Scientist: The target is the bacterial pyruvoyl-dependent arginine decarboxylase AaxB: MEKLQYSKLEHFTIVGGIGEGSTFLNAFDAALISANVGHYNLIKVSSILPPKAIQTEKVELPPGSILPIAYGYTYSAEKGQRITAAISVGIPEDPDNIGVIMEYSGDLDEDDAREFVVNMAREAMEKRGIKIKEILHKVVTTKVNERKACVFAGVALW

The starting minibinder is: QELTEEEQYALELIELKEQQIQEFREERAASGASGEEAADMELMLERFMNDLQVVMNYFDELRAQN

Predicted structure:
């Protein structure tokens, strides 16, 4: 058996996806595939961005790697139900400080979910006394139709 | 017997995944799900348990190397 790669937290990648399936697990797996993280063993982590973390467009770990990731997801089978997952990242002005990662899962529309998760990140940074360079975000939302659906949004740390 | 940095990190990942699994079990209990919905939630729990097993196996491999 090949050795699993121990991941260092030097990079972050914002991801999101939508999936449908015959079971919630299938819909969740499809959302992960859509988010380009469906070939990793995901370990949900807390809301802290490491100092000096560099943003990348994609995760560049071997398939089957353990991937630390802060994420939210929402699934439903109720036709017409809006489902939403959102993530935000508070980036410190001084890169030696931590950043924060906030998530939302629920049924808010895109604009409301964006505002909610961005405000959570702003509040978390302000309570820590950390000057904010910017707040990044991603919102994934859809309405359930004939199949079970899942939305996923996260920040992979690698 | 002092843990290496990698072993300590793996233990932290195990603890975080265990917390996620516990939170999901509580969500399942609070949902009142039955029948097909309960079976679907069980499949999700099995997925999370498999993720935990991967990290536990990784930790065991690190310990075996030392």
């Amino acid at each position: 058996m090949e050795k699993l790669q121990y991941s260092k937290l030097e990079h972050f990648t914002i991801v999101g996806g939508i999936g449908e399936g015959s079971t919630f697990l299938n819909a969740f797996d499809a959302a992960l595939i859509s988010a380009n993280v469906g070939h990793y063993n995901l370990i949900k982590v807390s809301s802290i961005l490491p100092p000096k973390a560099i943003q990348t467009e994609k995760v560049e770990l071997p398939p089957g790697s353990i991937l630390p990731i802060a994420y939210g997801y929402t699934y439903s089978a109720e036709k017409g139900q809006r489902i939403t997952a959102a993530i935000s990242v508070g980036i410190p002005e001084d890169p030696d400080n931590i950043g924060v990662i906030m998530e939302y899962s629920g049924d808010l529309d895109e604009d409301d979910a964006r505002e909610f998760v961005v405000n959570m990140a702003r509040e978390a940074m302000e309570k820590r006394g950390i000057k904010i360079k910017e707040i990044l975000h991603k919102v994934v939302t859809t309405k359930v139709n004939e199949r079970k659906a899942c939305v996923f949004a996260g920040v992979a740390l690698w | 017997q002092e843990l290496t940095e990698e072993e300590q990190y793996a233990l932290e990942l195990i603890e975080l995944k265990e917390q996620q699994i516990q939170e999901f079990r509580e969500e399942r209990a609070a949902s009142g799900a039955s029948g097909e919905e309960a079976a679907d939630m069980e499949l999700m729990l099995e997925r999370f348990m498999n993720d935990l097993q991967v990290v536990m196996n990784y930790f065991d491999e690190l310990r075996a190397q030392n």

Where do they meet?

Colleague: The binder's first helix lies along target Tyr6 and the strand around Ile43 and Val45. Its second helix runs from target Lys148 across a hydrophobic patch, formed by Phe24, Leu25, Phe28 and Tyr73, to Ile66. All structures and binding effects here come from evaluating computer models, not from measurement.

Scientist: What does Glu36→Asp + Met44→Gly + Asp51→Asn do to the binder?

Colleague: Met44 covers that hydrophobic patch, while Glu36 grazes target Lys148 and Asp51 grazes target residues 41–43. The mutant is strongly disfavored by the calculation and has no reliable docked position. Glycine removes a large nonpolar side chain and can loosen a helix, making it the main suspect, though it isn't tested alone.

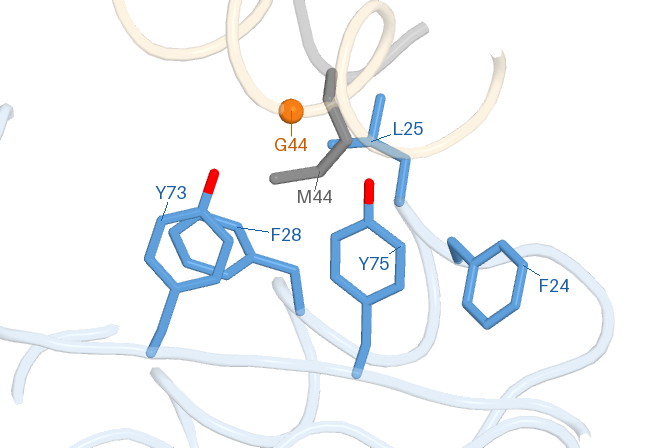
Met44→Gly near target Phe24, Leu25, Phe28 and Tyr73, with the old side chain gray, the new one orange and target residues blue. Dashes in these pictures mark polar contacts in a single prediction; the text follows the consensus of the predictions, so the two can differ.

Scientist: And Tyr58→Arg, on the second helix?

Colleague: Tyr58 rests against target Leu4 and Ile66. Predicted binding is improved, so this becomes the baseline. Arginine keeps the Ile66 contact, probably through its hydrocarbon stem, and binder Tyr9 gains target Gln5. These contacts don't clearly explain the gain.

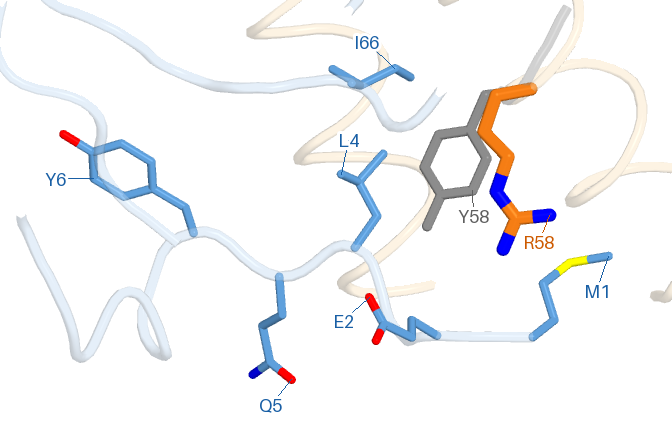
Tyr58→Arg near target Leu4 and Ile66.

Scientist: How about Glu12→Tyr + Leu43→Glu + Asp51→Leu?

Colleague: Glu12 has no consistent partner, Leu43 lies against target Thr23 and Leu25, and Asp51 skims target residues 41–43. This is expected to be a much weaker binder. The model cannot place it confidently, leaving no contacts to explain why.

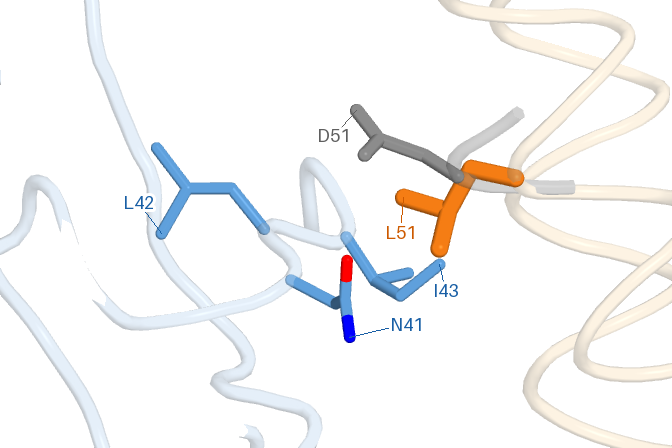
Asp51→Leu beside target Asn41, Leu42 and Ile43.

Scientist: Tyr9→Phe + Glu12→Tyr, both on the first helix?

Colleague: Tyr9 contacts target Leu4, Gln5 and Tyr6, and Glu12 has no regular contact. Predicted binding is essentially unchanged, and the baseline stays. Phe9 keeps target Tyr6 and reaches Leu9 and Pro68, while Tyr12 picks up Leu4, apparently an even trade.

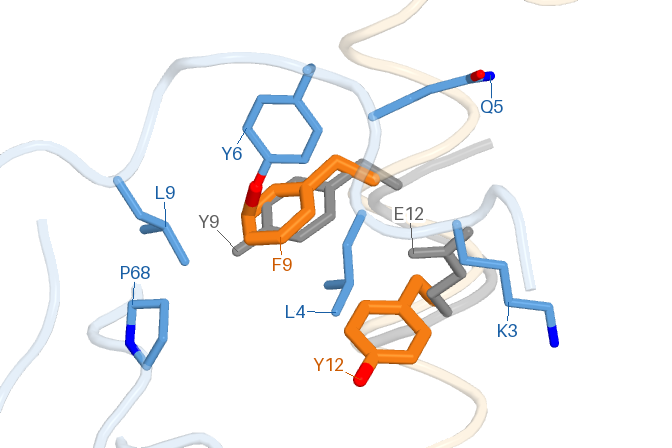
Tyr9→Phe + Glu12→Tyr near target Leu4, Tyr6, Leu9 and Pro68.

Scientist: What about Tyr9→His?

Colleague: Replacing the same ring, against target residues 4–6, is predicted to be harmful. Histidine retains only target Tyr6. Being smaller and more polar, it probably covers this surface less well than tyrosine or phenylalanine.

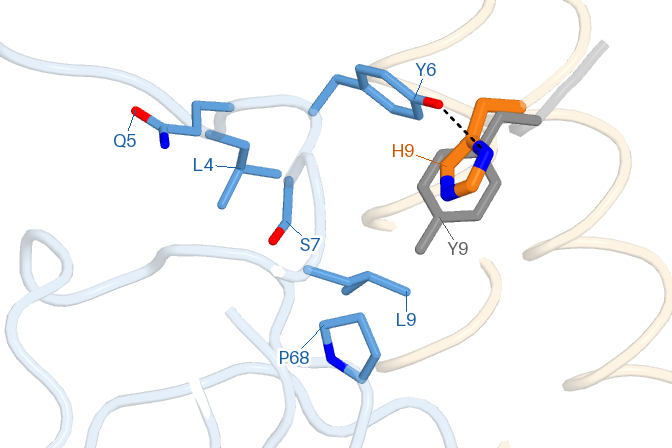
Tyr9→His near target Leu4, Gln5 and Tyr6.

Scientist: And Leu16→Ala?

Colleague: Leu16 sits against target Val45. The mutation is expected to reduce affinity. Alanine only brushes target Lys44, so in this setting the shorter side chain seems to forfeit useful hydrophobic contact.

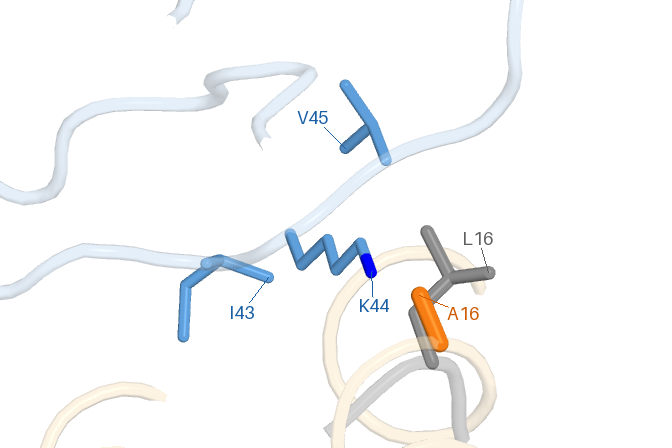
Leu16→Ala beside target Ile43, Lys44 and Val45.

Scientist: What happens with Glu5→Asp + Lys17→Ala?

Colleague: Glu5 grazes target Gln5. Lys17 hydrogen-bonds to the backbone of target Leu42 and leans on Ile43. The pair is favored by the calculation and carried forward. Asp5 meets target Tyr6, while Ala17 loses the hydrogen bond and only skims Ile43. Binder Glu6, Phe48 and Asp51 gain target Tyr6, Tyr73 and Asn41, respectively, so the helices may settle more snugly.

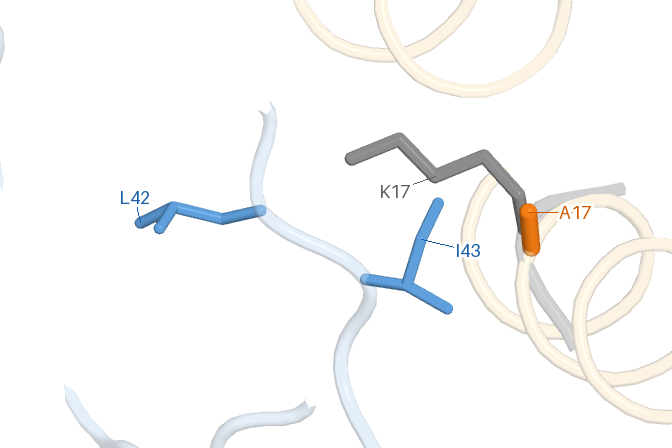
Lys17→Ala beside target Leu42 and Ile43.

Scientist: Then Gln8→Tyr + Tyr9→Phe + Leu16→Ala?

Colleague: Gln8 has no stable partner, Tyr9 touches target Gln5 and Tyr6, and Leu16 touches Val45. The mutant is expected to be a stronger binder and becomes the baseline. Tyr8 finds no partner either, Phe9 meets target Leu9, and Ala16 lightly touches target residues 43–45. Binder Leu13 gains target Pro68, though Glu6 and Asp51 lose their recent contacts. Leu16→Ala was disfavored alone, so its cost is apparently offset or depends on context.

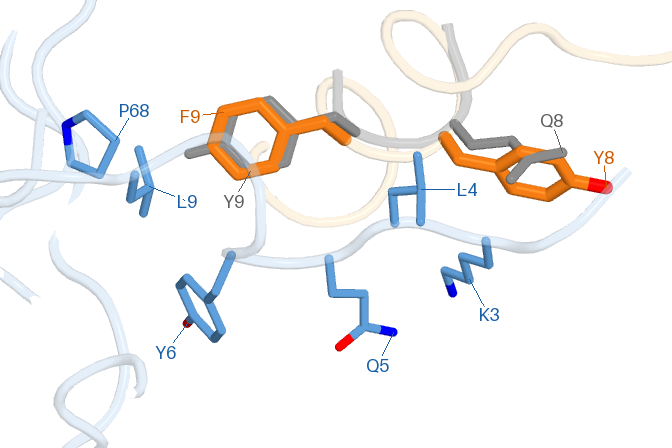
Tyr9→Phe + Gln8→Tyr near target Gln5, Tyr6 and Leu9.

Scientist: What of Leu13→Gln + Glu36→Asn?

Colleague: Leu13 nestles against target Ile43 and Pro68, and Glu36 is just within reach of Lys148. Predicted binding is sharply reduced, with no dependable binding orientation. Putting an amide among nonpolar residues could be responsible, as could removing a negative charge near the lysine.

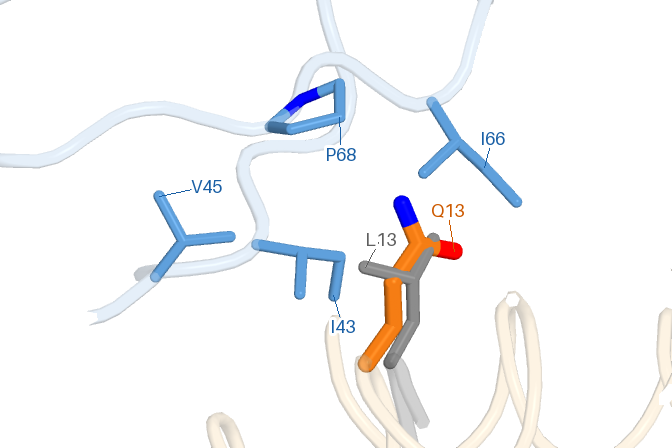
Leu13→Gln near target Ile43 and Pro68.

Scientist: And Glu12→Tyr + Gln20→Asn + Leu43→Glu?

Colleague: Glu12 brushes target Gln5. Gln20 contacts target Lys44 and hydrogen-bonds to Tyr71, and Leu43 rests on Thr23 and Leu25. This is expected to enhance affinity, and all three are kept. Tyr12 covers target Val45, perhaps replacing what Leu16 once supplied. Asn20 retains only Lys44. Glu43 hydrogen-bonds to Thr23 while still touching Leu25, which plausibly suits a partly polar edge of the patch.

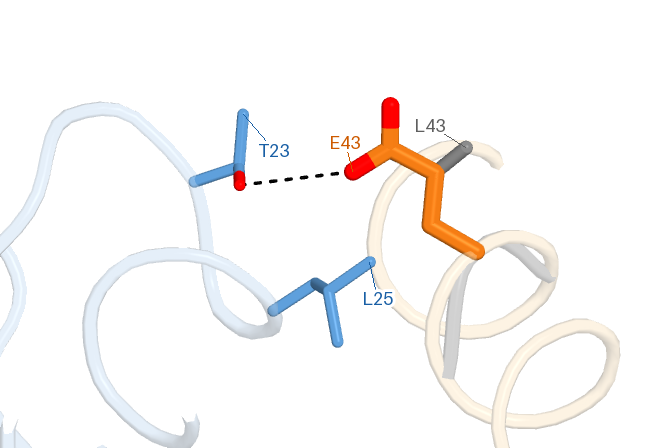
Leu43→Glu beside target Thr23 and Leu25.

Scientist: What about the binder's own Phe24→Leu + Phe48→Val + Val55→Ala?

Colleague: Binder Phe24 grazes target Tyr73 and Tyr75, Phe48 meets Phe28, and Val55 meets Ile43 and Ile66. Together the mutations are predicted to be very harmful, so the baseline stands. Leu24 and Val48 make no lasting contact, and Ala55 hardly reaches its partners. Shrinking them all probably leaves the interface underfilled.

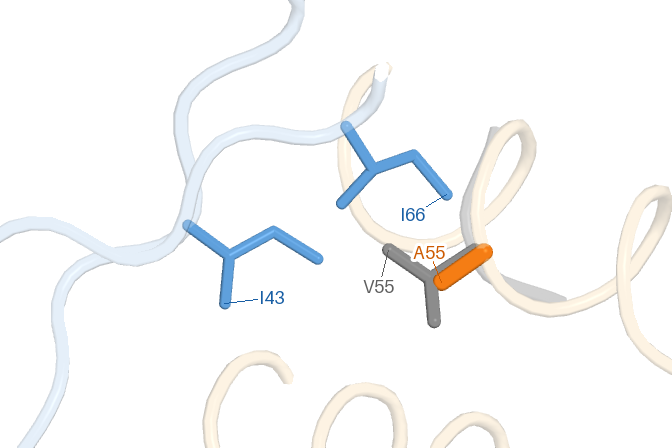
Val55→Ala near target Ile43 and Ile66.

Scientist: Ala16→Gln + Asp40→Tyr?

Colleague: Ala16 now rests on target Val45. Asp40 contacts target Thr23 and Phe24, hydrogen-bonds to the Phe24 backbone and forms a salt bridge with Lys148. The mutant is expected to be a weaker binder. Gln16 only skims the strand, and Tyr40 lies on target Phe24, Leu25 and Tyr75. The binder shifts, gaining hydrogen bonds from Glu37 and Asp51 but losing the Tyr12 contact and the Glu43 hydrogen bond. The ring seems a poor substitute for aspartate's polar anchoring.

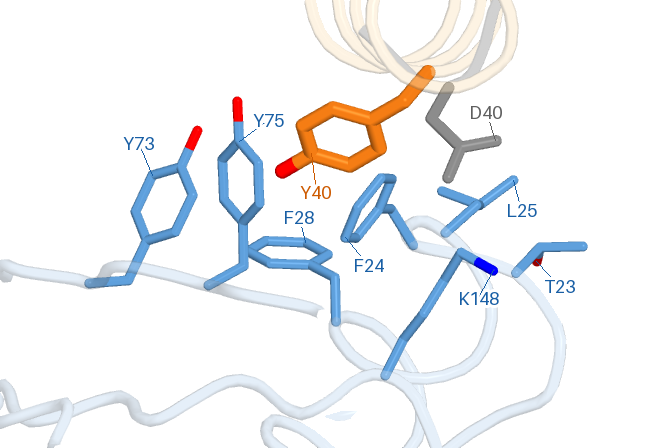
Asp40→Tyr near target Thr23, Phe24, Leu25, Tyr75 and Lys148.

Scientist: How does Ala10→Val + Glu36→Lys + Leu62→Asp fare?

Colleague: Ala10 grazes target Leu4, Glu36 now forms a salt bridge with Lys148, and Leu62 has no consistent target contact. The calculation heavily disfavors this mutant and yields no trustworthy complex. Repulsion between Lys36 and target Lys148 is plausible, though the other mutations could disturb the helices.

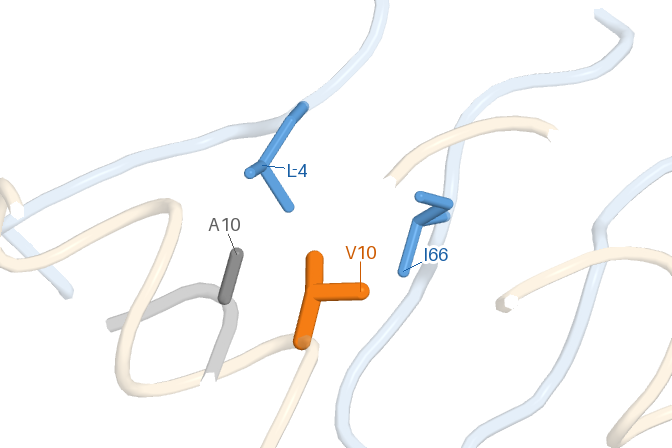
Ala10→Val, overlaid on the earlier design's pose, near target Leu4 and Ile66.

Scientist: And Leu13→Met + Asn20→Asp + Asp40→Gly?

Colleague: Leu13 contacts target Ile43 and Pro68, Asn20 contacts Lys44, and Asp40 links to Phe24 and Lys148. This is expected to reduce affinity greatly. Met13 and Asp20 keep the old partners, with Met13 adding Ile66, but Gly40 scarcely reaches target Phe24. Binder Glu43, Met44 and Phe48 also lose interactions, suggesting that this stretch loosens without the aspartate.

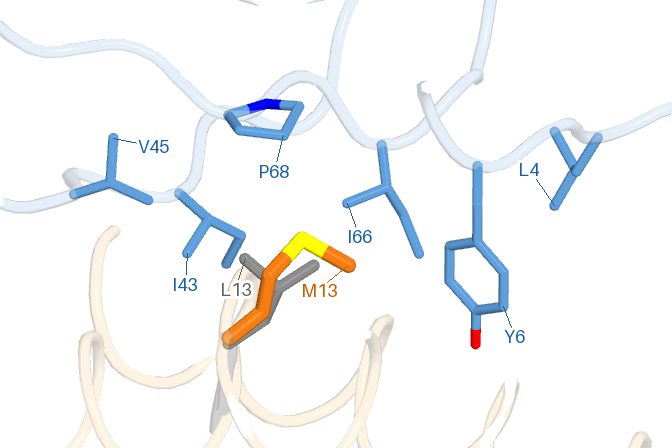
Leu13→Met near target Ile43, Ile66 and Pro68.

Scientist: What about Ala16→Gly + Glu36→His?

Colleague: Ala16 touches target Val45, and Glu36 pairs with Lys148. Predicted binding is greatly reduced. Gly16 merely brushes target Lys44, and His36 has no steady partner. Binder Asp40 loses its backbone hydrogen bond, and Met44 and Phe48 lose target Phe24 and Phe28, respectively. The missing salt bridge and glycine's flexibility may both contribute.

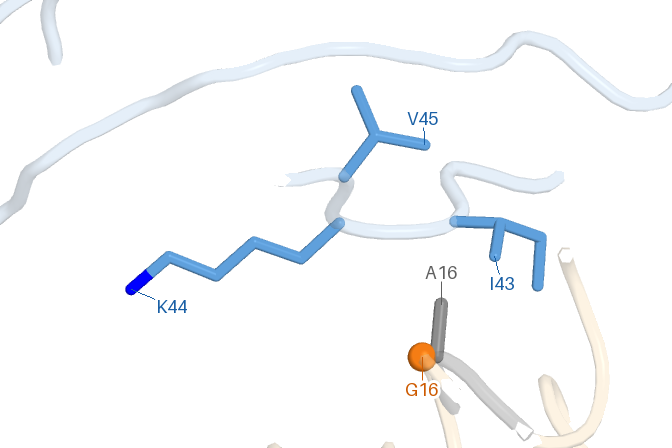
Ala16→Gly beside target Ile43, Lys44 and Val45.

Scientist: And Arg47→His + Asp51→Leu?

Colleague: Arg47 lies on target Leu25 and forms a salt bridge with Asp29, while Asp51 skims target residues 41–43. The pair is predicted to be helpful and is kept. His47 retains Leu25 without the salt bridge, and Leu51 settles against Asn41, although binder Glu6, Ala17 and Phe48 lose contacts. Leucine may be easier to bury there than a charge. Tyr12, Glu43 and Leu51, strongly disfavored together earlier, now coexist, so the surrounding sequence appears to matter.

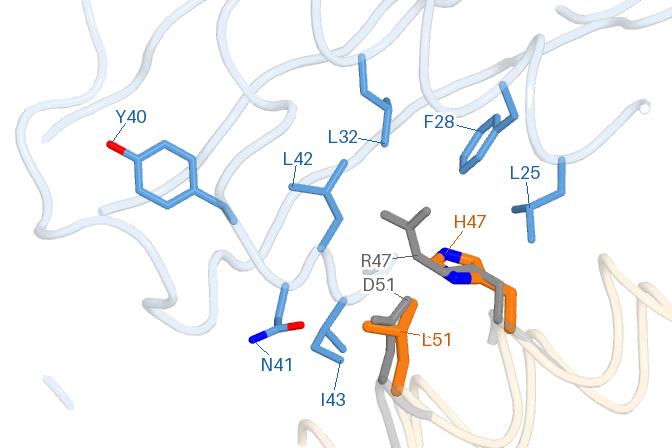
Arg47→His + Asp51→Leu near target Leu25, Asn41 and Ile43.

Scientist: Which design comes out best overall?

Colleague: That last mutant, which has a confidently modelled interface and is expected to be a far stronger binder than the start: QELTDEEYFALYLIEAAEQNIQEFREERAASGASGEEAADMEEMLEHFMNLLQVVMNRFDELRAQN

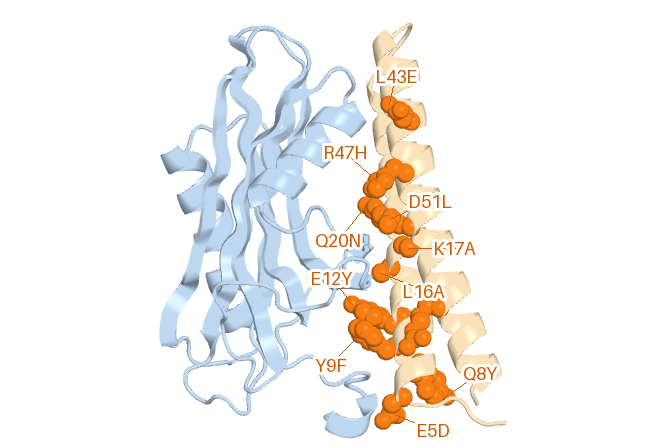
The final complex, with the target pale blue, the binder pale orange and side chains that differ from the start as orange spheres.

Scientist: So what does this target want from a binder?

Colleague: The predictions favor nonpolar coverage with acidic anchors at one end. Binder Met44 covers target Phe24, Leu25, Phe28 and Tyr73. Beside it, Glu36 and Asp40 pair with target Lys148, and Glu43 hydrogen-bonds to Thr23. Every mutant replacing residue 36, 40 or 44 is disfavored, though each carries other mutations too.

Along the target's strands and nearby loops, the favored binder side chains are aromatic at 9 and 12, and aliphatic at 13, 51, 54 and 55, with arginine at 58 against target Ile66. Alanine can serve at 16 and 17 with suitable neighbors.

The predictions argue against glycine in the contacting helices, histidine at 9, losing the acids near target Lys148, and shrinking several hydrophobic side chains at once. The starting hydrogen bonds from binder residues 17 and 20, and the salt bridge from 47, appear dispensable.